# Fitting a nanobody to a mixed surface on thioredoxin

How can a binder cover oily side chains while satisfying the charges beside them? This site on a Flavobacteriales thioredoxin poses that problem: its helix and loops mix leucine, valine and methionine with arginine, lysine and glutamate.

Target sequence: METNKKNQLQILDFWAPKCRACENLGLFLDQLREKYGDAFELIKINAREYEEERLKFRVMNVPTLIFLKDGDLVFRNVGFDNDIKQVIENEIMNHLPR

Starting nanobody: QVQLQESGGGLVQAGGSLRLSCAASGYTVGISYMGWYRQAPGKEREFVAAITKSGSTGYADSVKGRFTISRDNAKNTVYLQMNSLKPEDTAVYYCAAENLDDGDTGYWGQGTQVTVSS

A model of the two together, with the target as the first chain:
Amino acid sequence: METNKKNQLQILDFWAPKCRACENLGLFLDQLREKYGDAFELIKINAREYEEERLKFRVMNVPTLIFLKDGDLVFRNVGFDNDIKQVIENEIMNHLPR
Amino acid sequence: QVQLQESGGGLVQAGGSLRLSCAASGYTVGISYMGWYRQAPGKEREFVAAITKSGSTGYADSVKGRFTISRDNAKNTVYLQMNSLKPEDTAVYYCAAENLDDGDTGYWGQGTQVTVSS
């Protein structure tokens, strides 16, 4: 993405076809993007097609969620269920621009 | 369904070397990304190294220059050469492979203990 603004939160969602947890995470992240608008950029990455990105971010499993703040990794989570939803939203809130 | 079998762990003096192996069997078509994680008692499992089918490699900063991952695609086997071992490398080492068909938690081996004595 072409954004260079300071304090930009980018969320990388590594997913694959035939992955129910990936589908559920993707839907949840879409809801959060609607709630928080342009406060963060959501980048969905098909792990089957982007092998070098998986290596760069050490992604062995899907789904894997990576938060980048100004290019620096600030949060990482592997897997997805209802227990982690609040943790994800709290991390977004902690990194919103002031 | 994929089974991962580790071997090569053991007890070694600091400064020594070990070579870990992990053989994948079962339905291995489509497995591109394999690697190693480790877990010391009371700590979170951490990434060590990974290798792609094309041969690209990645390493945790703590092992760069000391550990080398390689793979034999014909045998679906990955190797971890561990040199200049330190007591802080002591952990159970787990082989992992991608699981993108089921989309769950990945395939994991049973683990092999590496103990580095000072």
């Amino acid at each position: 993405m072409e954004t260079n603004k300071k304090n930009q939160l980018q969320i990388l969602d590594f997913w694959a076809p035939k992955c129910r947890a990936c589908e559920n995470l993707g839907l949840f992240l879409d809801q959060l993007r609607e709630k928080y608008g342009d406060a963060f950029e959501l980048i969905k990455i098909n792990a089957r097609e982007y092998e070098e990105e998986r290596l760069k971010f050490r992604v062995m499993n899907v789904p894997t969620l990576i938060f980048l703040k100004d290019g620096d990794l600030v949060f990482r989570n592997v897997g997805f269920d209802n227990d982690i939803k609040q943790v994800i939203e709290n991390e977004i809130m902690n990194h919103l621009p002031r | 369904q994929v089974q991962l079998q580790e071997s090569g762990g053991g007890l070694v003096q600091a400064g020594g070397s070990l070579r870990l192996s992990c053989a994948a069997s079962g339905y291995t078509v489509g497995i591109s990304y394999m690697g190693w994680y480790r877990q010391a008692p009371g700590k979170e499992r951490e990434f060590v190294a990974a290798i792609t089918k094309s041969g690209s490699t990645g390493y945790a900063d703590s092992v760069k220059g000391r550990f080398t991952i390689s793979r034999d695609n014909a045998k679906n086997t990955v190797y971890l050469q561990m040199n200049s071992l330190k007591p802080e490398d002591t952990a159970v080492y787990y082989c992992a492979a991608e699981n993108l068909d089921d989309g769950d938690t990945g395939y994991w081996g049973q683990g092999t203990q590496v103990t580095v004595s000072s």

All structures and binding outcomes here are computed, not measured. Numbering runs sequentially along each chain rather than following an antibody scheme, and CDR1, CDR2 and CDR3 are the nanobody's binding loops. Each trial modifies the best design so far and is compared with it.

## Trial 1

Problem: What would you expect S54E/G58D/N99V to do to binding?

Solution: Probably weaken it. The binder's Ser54 and Gly58 in CDR2 only graze target Glu51 and Leu55, while Asn99 in CDR3 skims target Met60 and Val62. The variant cannot be placed reliably, so repulsion between the new acids and Glu51 is only a guess.

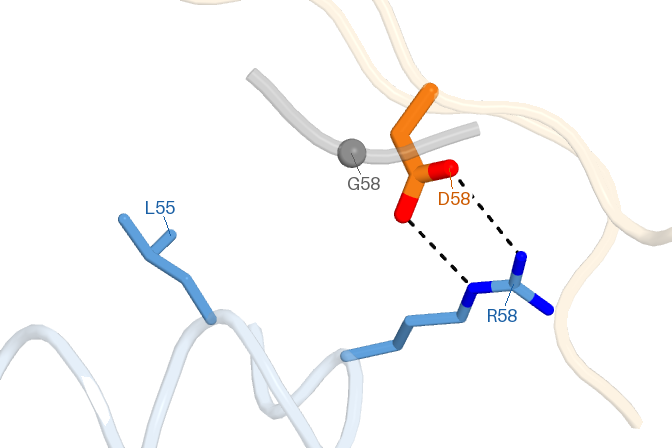
G58D near target Leu55 and Arg58, with the old residue gray, the new one orange and the target blue. Dashes in these pictures mark polar contacts in a single prediction; the discussion ignores those that don't recur across predictions.

## Trial 2

Problem: Which direction does predicted binding move with A96L/D102N/G103D?

Solution: Downward. In CDR3, Ala96 rests against target Met60, while Asp102 and Gly103 lie loosely near target Lys18. Leucine might crowd the methionine, or losing glycine might strain the loop, but the modelled complex is too uncertain to tell.

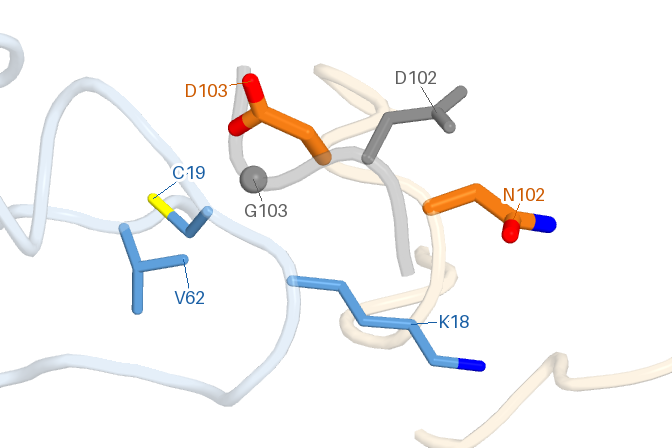
G103D and D102N with target Lys18, Cys19 and Val62.

## Trial 3

Problem: Does G58Y/D101N/D102S strengthen or weaken the complex?

Solution: It is predicted to weaken it. Asp101 in CDR3 forms a salt bridge with target Arg48, which neutral asparagine cannot reproduce. That may matter, but a second acid also goes, CDR2 gains a bulky ring, and no dependable structure separates these effects.

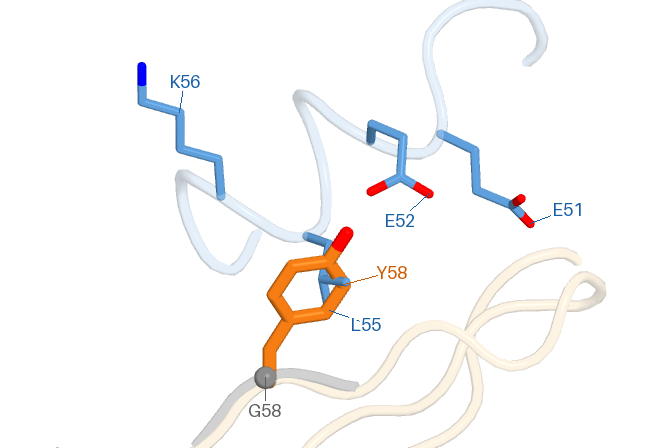
G58Y laid onto the earlier pose, with target Glu51, Glu52, Leu55 and Lys56.

## Trial 4

Problem: What effect on binding, if any, would you expect from G35I/A50G/Y59G?

Solution: Probably a weakening. Gly35 in CDR1 and Ala50 in CDR2 just reach target Met60 and Leu55, and the binder's Tyr59 makes a backbone hydrogen bond to target Arg58. Two new glycines could loosen CDR2, although the variant's placement is unresolved.

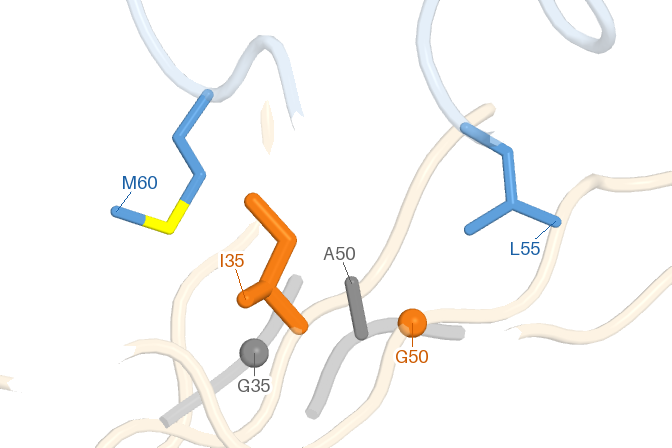
G35I and A50G with target Leu55 and Met60.

## Trial 5

Problem: Which way does computed binding move with S56Y?

Solution: Downward. Ser56 in CDR2 hydrogen-bonds to target Glu52. Tyrosine holds its hydroxyl much farther from the backbone and plausibly overshoots that partner, though there is no trustworthy geometry to confirm it.

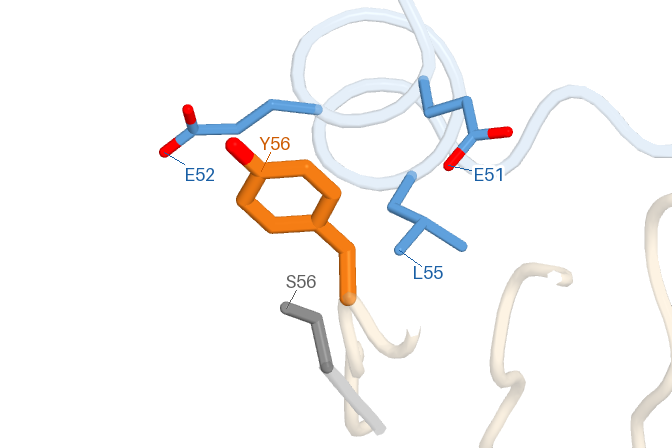
S56Y with target Glu51, Glu52 and Leu55.

## Trial 6

Problem: Is the complex stronger or weaker with G58F/A96I/D101I?

Solution: Weaker, by prediction, so the starting design stays. Isoleucine cannot continue the salt bridge from binder Asp101 to target Arg48, and the other swaps add bulk beside target Leu55 and Met60. With the variant's position uncertain, the cause remains open.

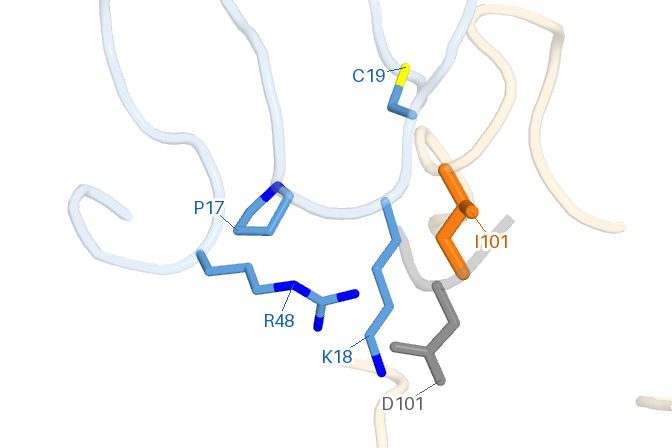
D101I laid onto the earlier pose, with target Pro17, Lys18, Cys19 and Arg48.

## Trial 7

Problem: What would you expect T105M to do to binding?

Solution: Probably strengthen it, and the swap is carried forward. This CDR3 position keeps its backbone hydrogen bond to target Asn61. Elsewhere, binder Tyr33 gains contact with target Arg58 and binder Thr52 with target Leu55, while binder Leu100 leaves target Ala16. The benefit may come from this resettling, since the local contact does not explain it.

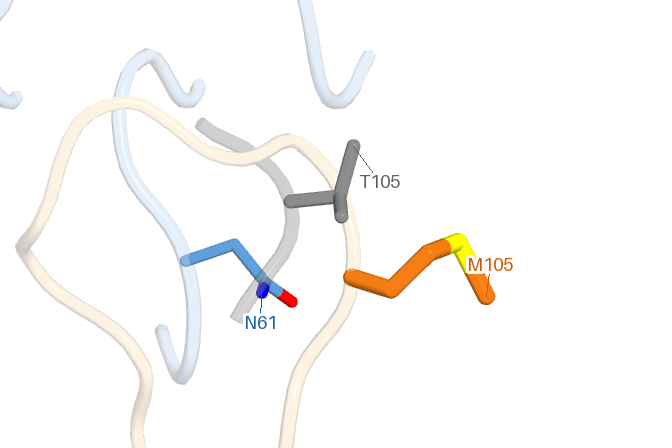
T105M with target Asn61.

## Trial 8

Problem: Which direction does predicted binding take with Y33F/G35F/L100F?

Solution: Upward, and all three swaps are kept. In CDR1, Tyr33 lies against target Leu55, Arg58 and Met60, whereas Phe33 covers Glu51, Arg54 and Leu55 on the target helix. Gly35 has no steady partner, but Phe35 reaches target Val59 and Met60.

In CDR3, Phe100 retains leucine's packing with target Ala47, Arg48 and Val62 and adds Ala16, Arg54 and Asn61, though the backbone hydrogen bond to Arg48 goes. Binder Glu98 now leans on target Arg54, and binder Ser56 loses its bond to target Glu52. Broader packing seems to outweigh the lost bonds, but no single swap can take the credit.

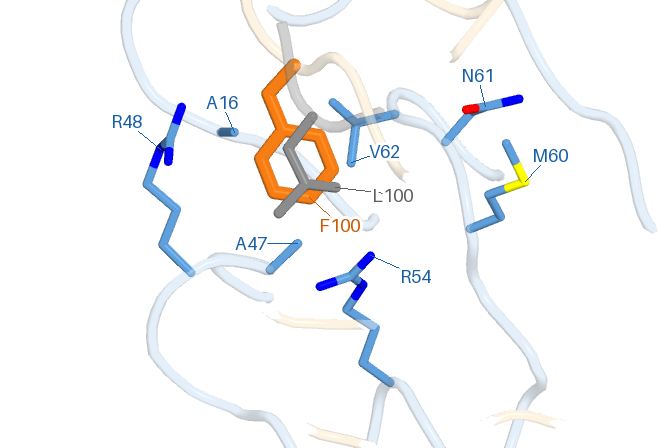
L100F with target Ala16, Ala47, Arg48, Arg54, Asn61 and Val62.

## Trial 9

Problem: Does T57Y/N99D/G106F strengthen or weaken the complex?

Solution: It greatly weakens the modelled complex. Thr57 in CDR2 only brushes target Leu55, and Asn99 and Gly106 in CDR3 sit lightly by target Asn61. These faint contacts do not explain the loss, and the variant finds no convincing fit.

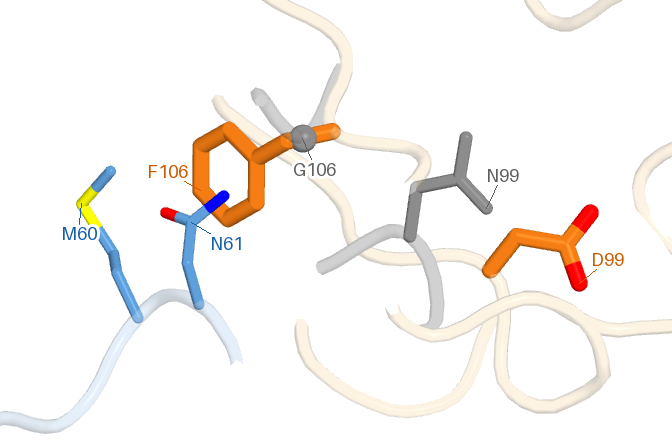
G106F and N99D with target Met60 and Asn61.

## Trial 10

Problem: What, if anything, would you expect F100A to do to binding?

Solution: Probably weaken it sharply. The binder's Phe100 spans the target from Ala16 through Arg48 and Arg54 to Val62. Alanine's methyl group cannot cover that area, and no reliable placement remains. This lone swap suggests that the ring is an anchor.

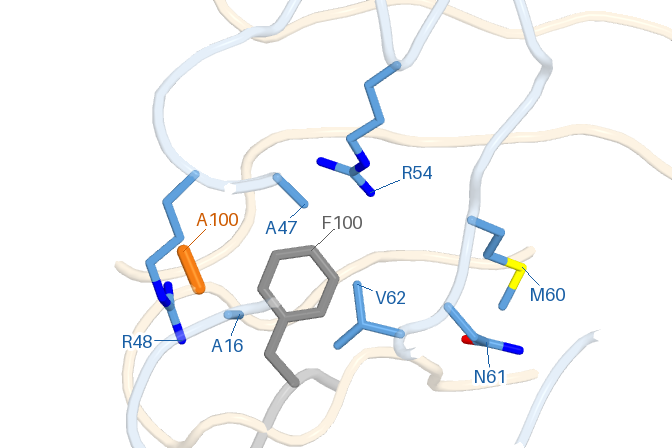
F100A laid onto the earlier pose, with target Ala16, Ala47, Arg48, Arg54, Asn61 and Val62.

## Trial 11

Problem: Which way does predicted binding move with F33Y/E98D/D104E?

Solution: Steeply downward. Binder Phe33 lies on the target helix, Glu98 forms a salt bridge with target Arg54, and Asp104 contacts target Asn61 and Gly79. Every charge is preserved, so side-chain length or the restored hydroxyl may be responsible. The structure is too doubtful to say which.

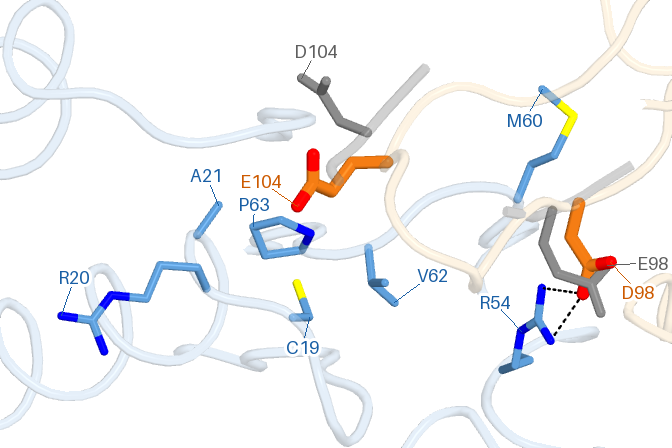
D104E and E98D with target Cys19, Arg20, Arg54, Met60 and Val62.

## Trial 12

Problem: Does D101E/D104S/M105D strengthen or weaken the complex?

Solution: It is predicted to strengthen it, and these CDR3 swaps are carried forward. Position 101 trades its salt bridge with target Arg48 for packing against target Lys18. Ser104 keeps the backbone hydrogen bond to target Asn61 but drops the contact with target Gly79. Position 105 by now only skims target Met60 and Asn61, with either side chain. The contacts offer no clear reason for the gain.

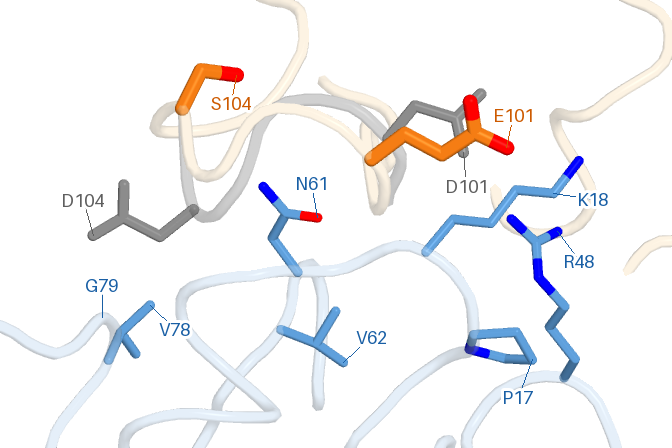
D104S and D101E with target Lys18, Arg48, Asn61 and Gly79.

## Trial 13

Problem: How would you expect G58F/S104Q/D105S to affect binding?

Solution: It probably weakens it severely. Binder Ser104 bonds through its backbone to target Asn61, while Gly58 and Asp105 make only glancing contacts, and the variant has no settled position. Every trial replacing Gly58 in CDR2 has lost ground, hinting at limited room near target Leu55, but none isolates that swap.

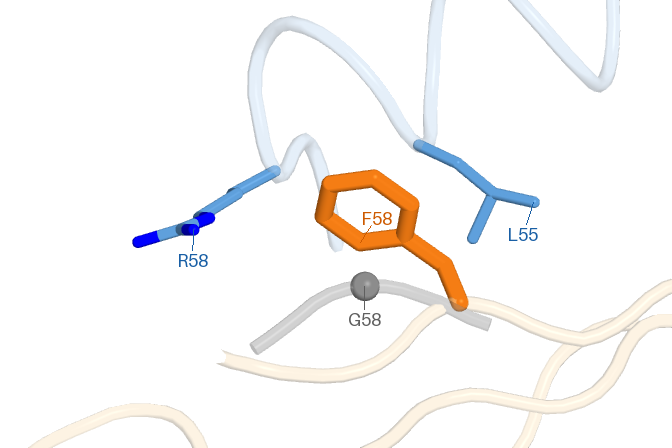
G58F with target Leu55 and Arg58.

## Trial 14

Problem: Which direction does computed binding move with T52K/A97V/E98M?

Solution: Far downward. Thr52 in CDR2 rests on target Leu55; in CDR3, Ala97 grazes target Met60 and Glu98 pairs with target Arg54. Removing an acid and adding lysine may suit this arginine-rich surface poorly, though the new contacts cannot be assigned.

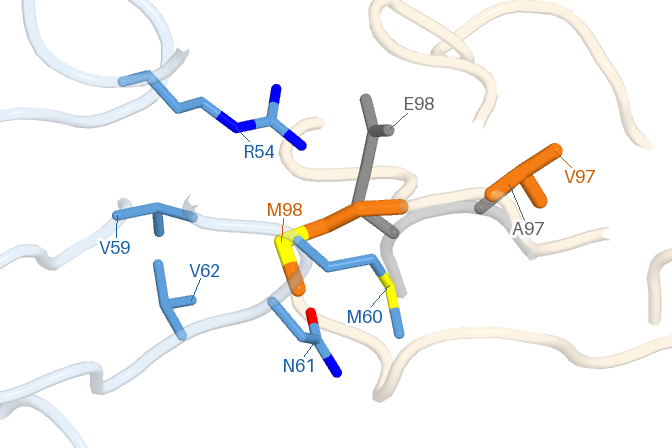
E98M and A97V laid onto the earlier pose, with target Arg54 and Val59 through Val62.

## Trial 15

Problem: Does E98M alone strengthen or weaken the complex?

Solution: It weakens it greatly, by prediction. Methionine gives up both the salt bridge and the close packing with target Arg54. Binder Asn99, Phe100 and Ser104 also lose their contacts with target Asn61. New backbone hydrogen bonds, from binder Phe100 to target Arg48 and binder Asp105 to target Asn61, do not compensate. Glu98 appears to help position CDR3 as well as supply charge.

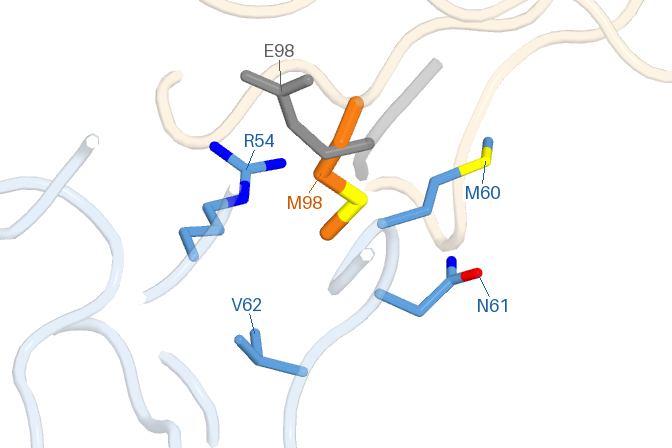
E98M with target Arg54, Met60, Asn61 and Val62.

## Trial 16

Problem: What would you expect F35Q/Y59A/F100W to do to binding?

Solution: Probably weaken it a great deal. Binder Gln35 still touches target Met60 and hydrogen-bonds to its backbone, but loses target Val59. Binder Ala59 lacks tyrosine's backbone bond to target Arg58, and Trp100 keeps only target Ala16 and Arg48. The whole nanobody shifts, bringing its Phe33 and Phe47 onto target Met60 and its Ala96 away. Tryptophan may be too large here, though the other swaps could contribute.

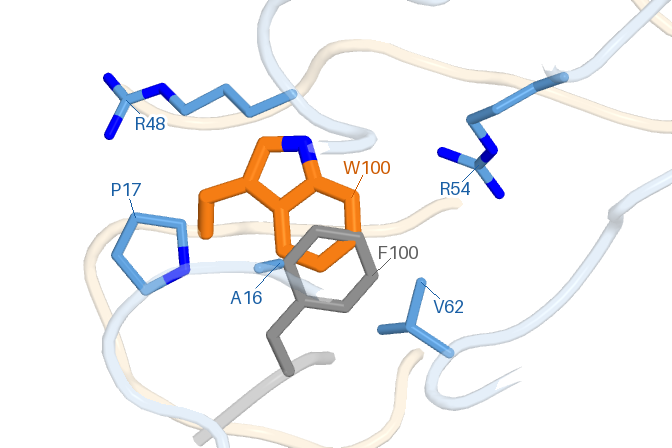
F100W with the old binder laid onto the new pose, near target Ala16, Pro17, Arg48, Arg54 and Val62.

## Trial 17

Problem: Which way does predicted binding go with F33Q/F35V/E98G?

Solution: Downward. Binder Gln33 hydrogen-bonds to target Arg54 and the Val59 backbone but gives up packing with target Glu51 and Leu55. The smaller Val35 keeps target Met60 without Val59, and Gly98 cannot form the salt bridge. The binder's Thr52 and Ser56 gain hydrogen bonds to target Glu51 and Glu52, while its Ser32, Tyr59 and Asn99 lose theirs. The new polar contacts may explain why the loss is milder than with E98M.

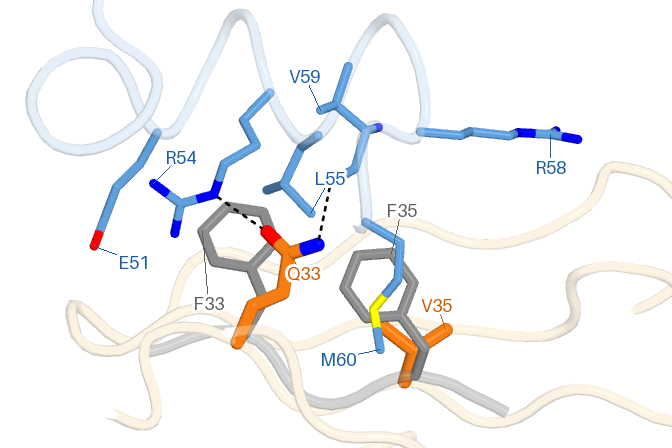
F33Q and F35V with target Glu51, Arg54, Leu55, Val59 and Met60.

## Trial 18

Problem: Is the complex stronger or weaker with F33W?

Solution: Much weaker, as modelled. The larger CDR1 ring meets the same target residues, Glu51, Arg54 and Leu55. However, binder Ser32 loses its hydrogen bond to Arg54, binder Glu98 its packing with that arginine, and binder Tyr59 its backbone bond to target Arg58. The extra bulk seems to disturb neighbouring contacts.

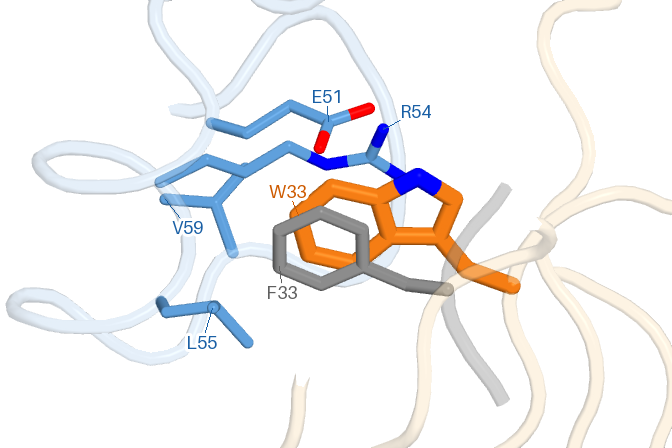
F33W with target Glu51, Arg54, Leu55 and Val59.

## What this target wants

The best design overall comes from trial 12: QVQLQESGGGLVQAGGSLRLSCAASGYTVGISFMFWYRQAPGKEREFVAAITKSGSTGYADSVKGRFTISRDNAKNTVYLQMNSLKPEDTAVYYCAAENFEDGSDGYWGQGTQVTVSS

It carries Y33F/G35F/L100F/D101E/D104S/T105D and is predicted to bind far better than the start, with moderate confidence in the modelled interface.

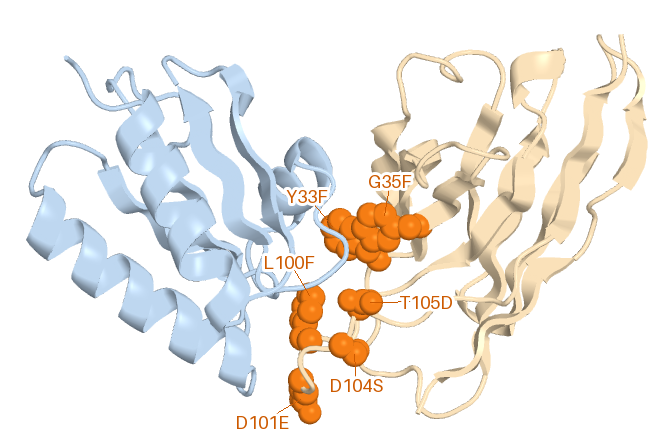
The final complex, with the target pale blue, the binder pale orange and side chains that differ from the start as orange spheres.

The predictions favor three phenylalanines on the binder: Phe33 against the target helix, Phe35 over target Val59 and Met60, and Phe100 among target Ala16, Arg48, Arg54 and Val62. Flat rings suit both oily residues and the long stems of arginines. Beside them, the favored residue at 98 is glutamate, paired with target Arg54.

In support, the binder's Tyr37, Ala96 and Trp108 surround target Met60, its Phe47 and Tyr59 hold target Arg58, and its Asn99 and Ser104 make backbone hydrogen bonds to target Asn61. A salt bridge to target Arg48 appears dispensable.

Single swaps argue most clearly against alanine at 100, methionine at 98, tryptophan at 33 and, in the starting design, tyrosine at 56. Combined swaps also cast doubt on tryptophan at 100 and on replacing Gly58. Overall, the predictions favor rings sized to cover the surface while leaving the polar contacts around target Arg54 and Asn61 intact.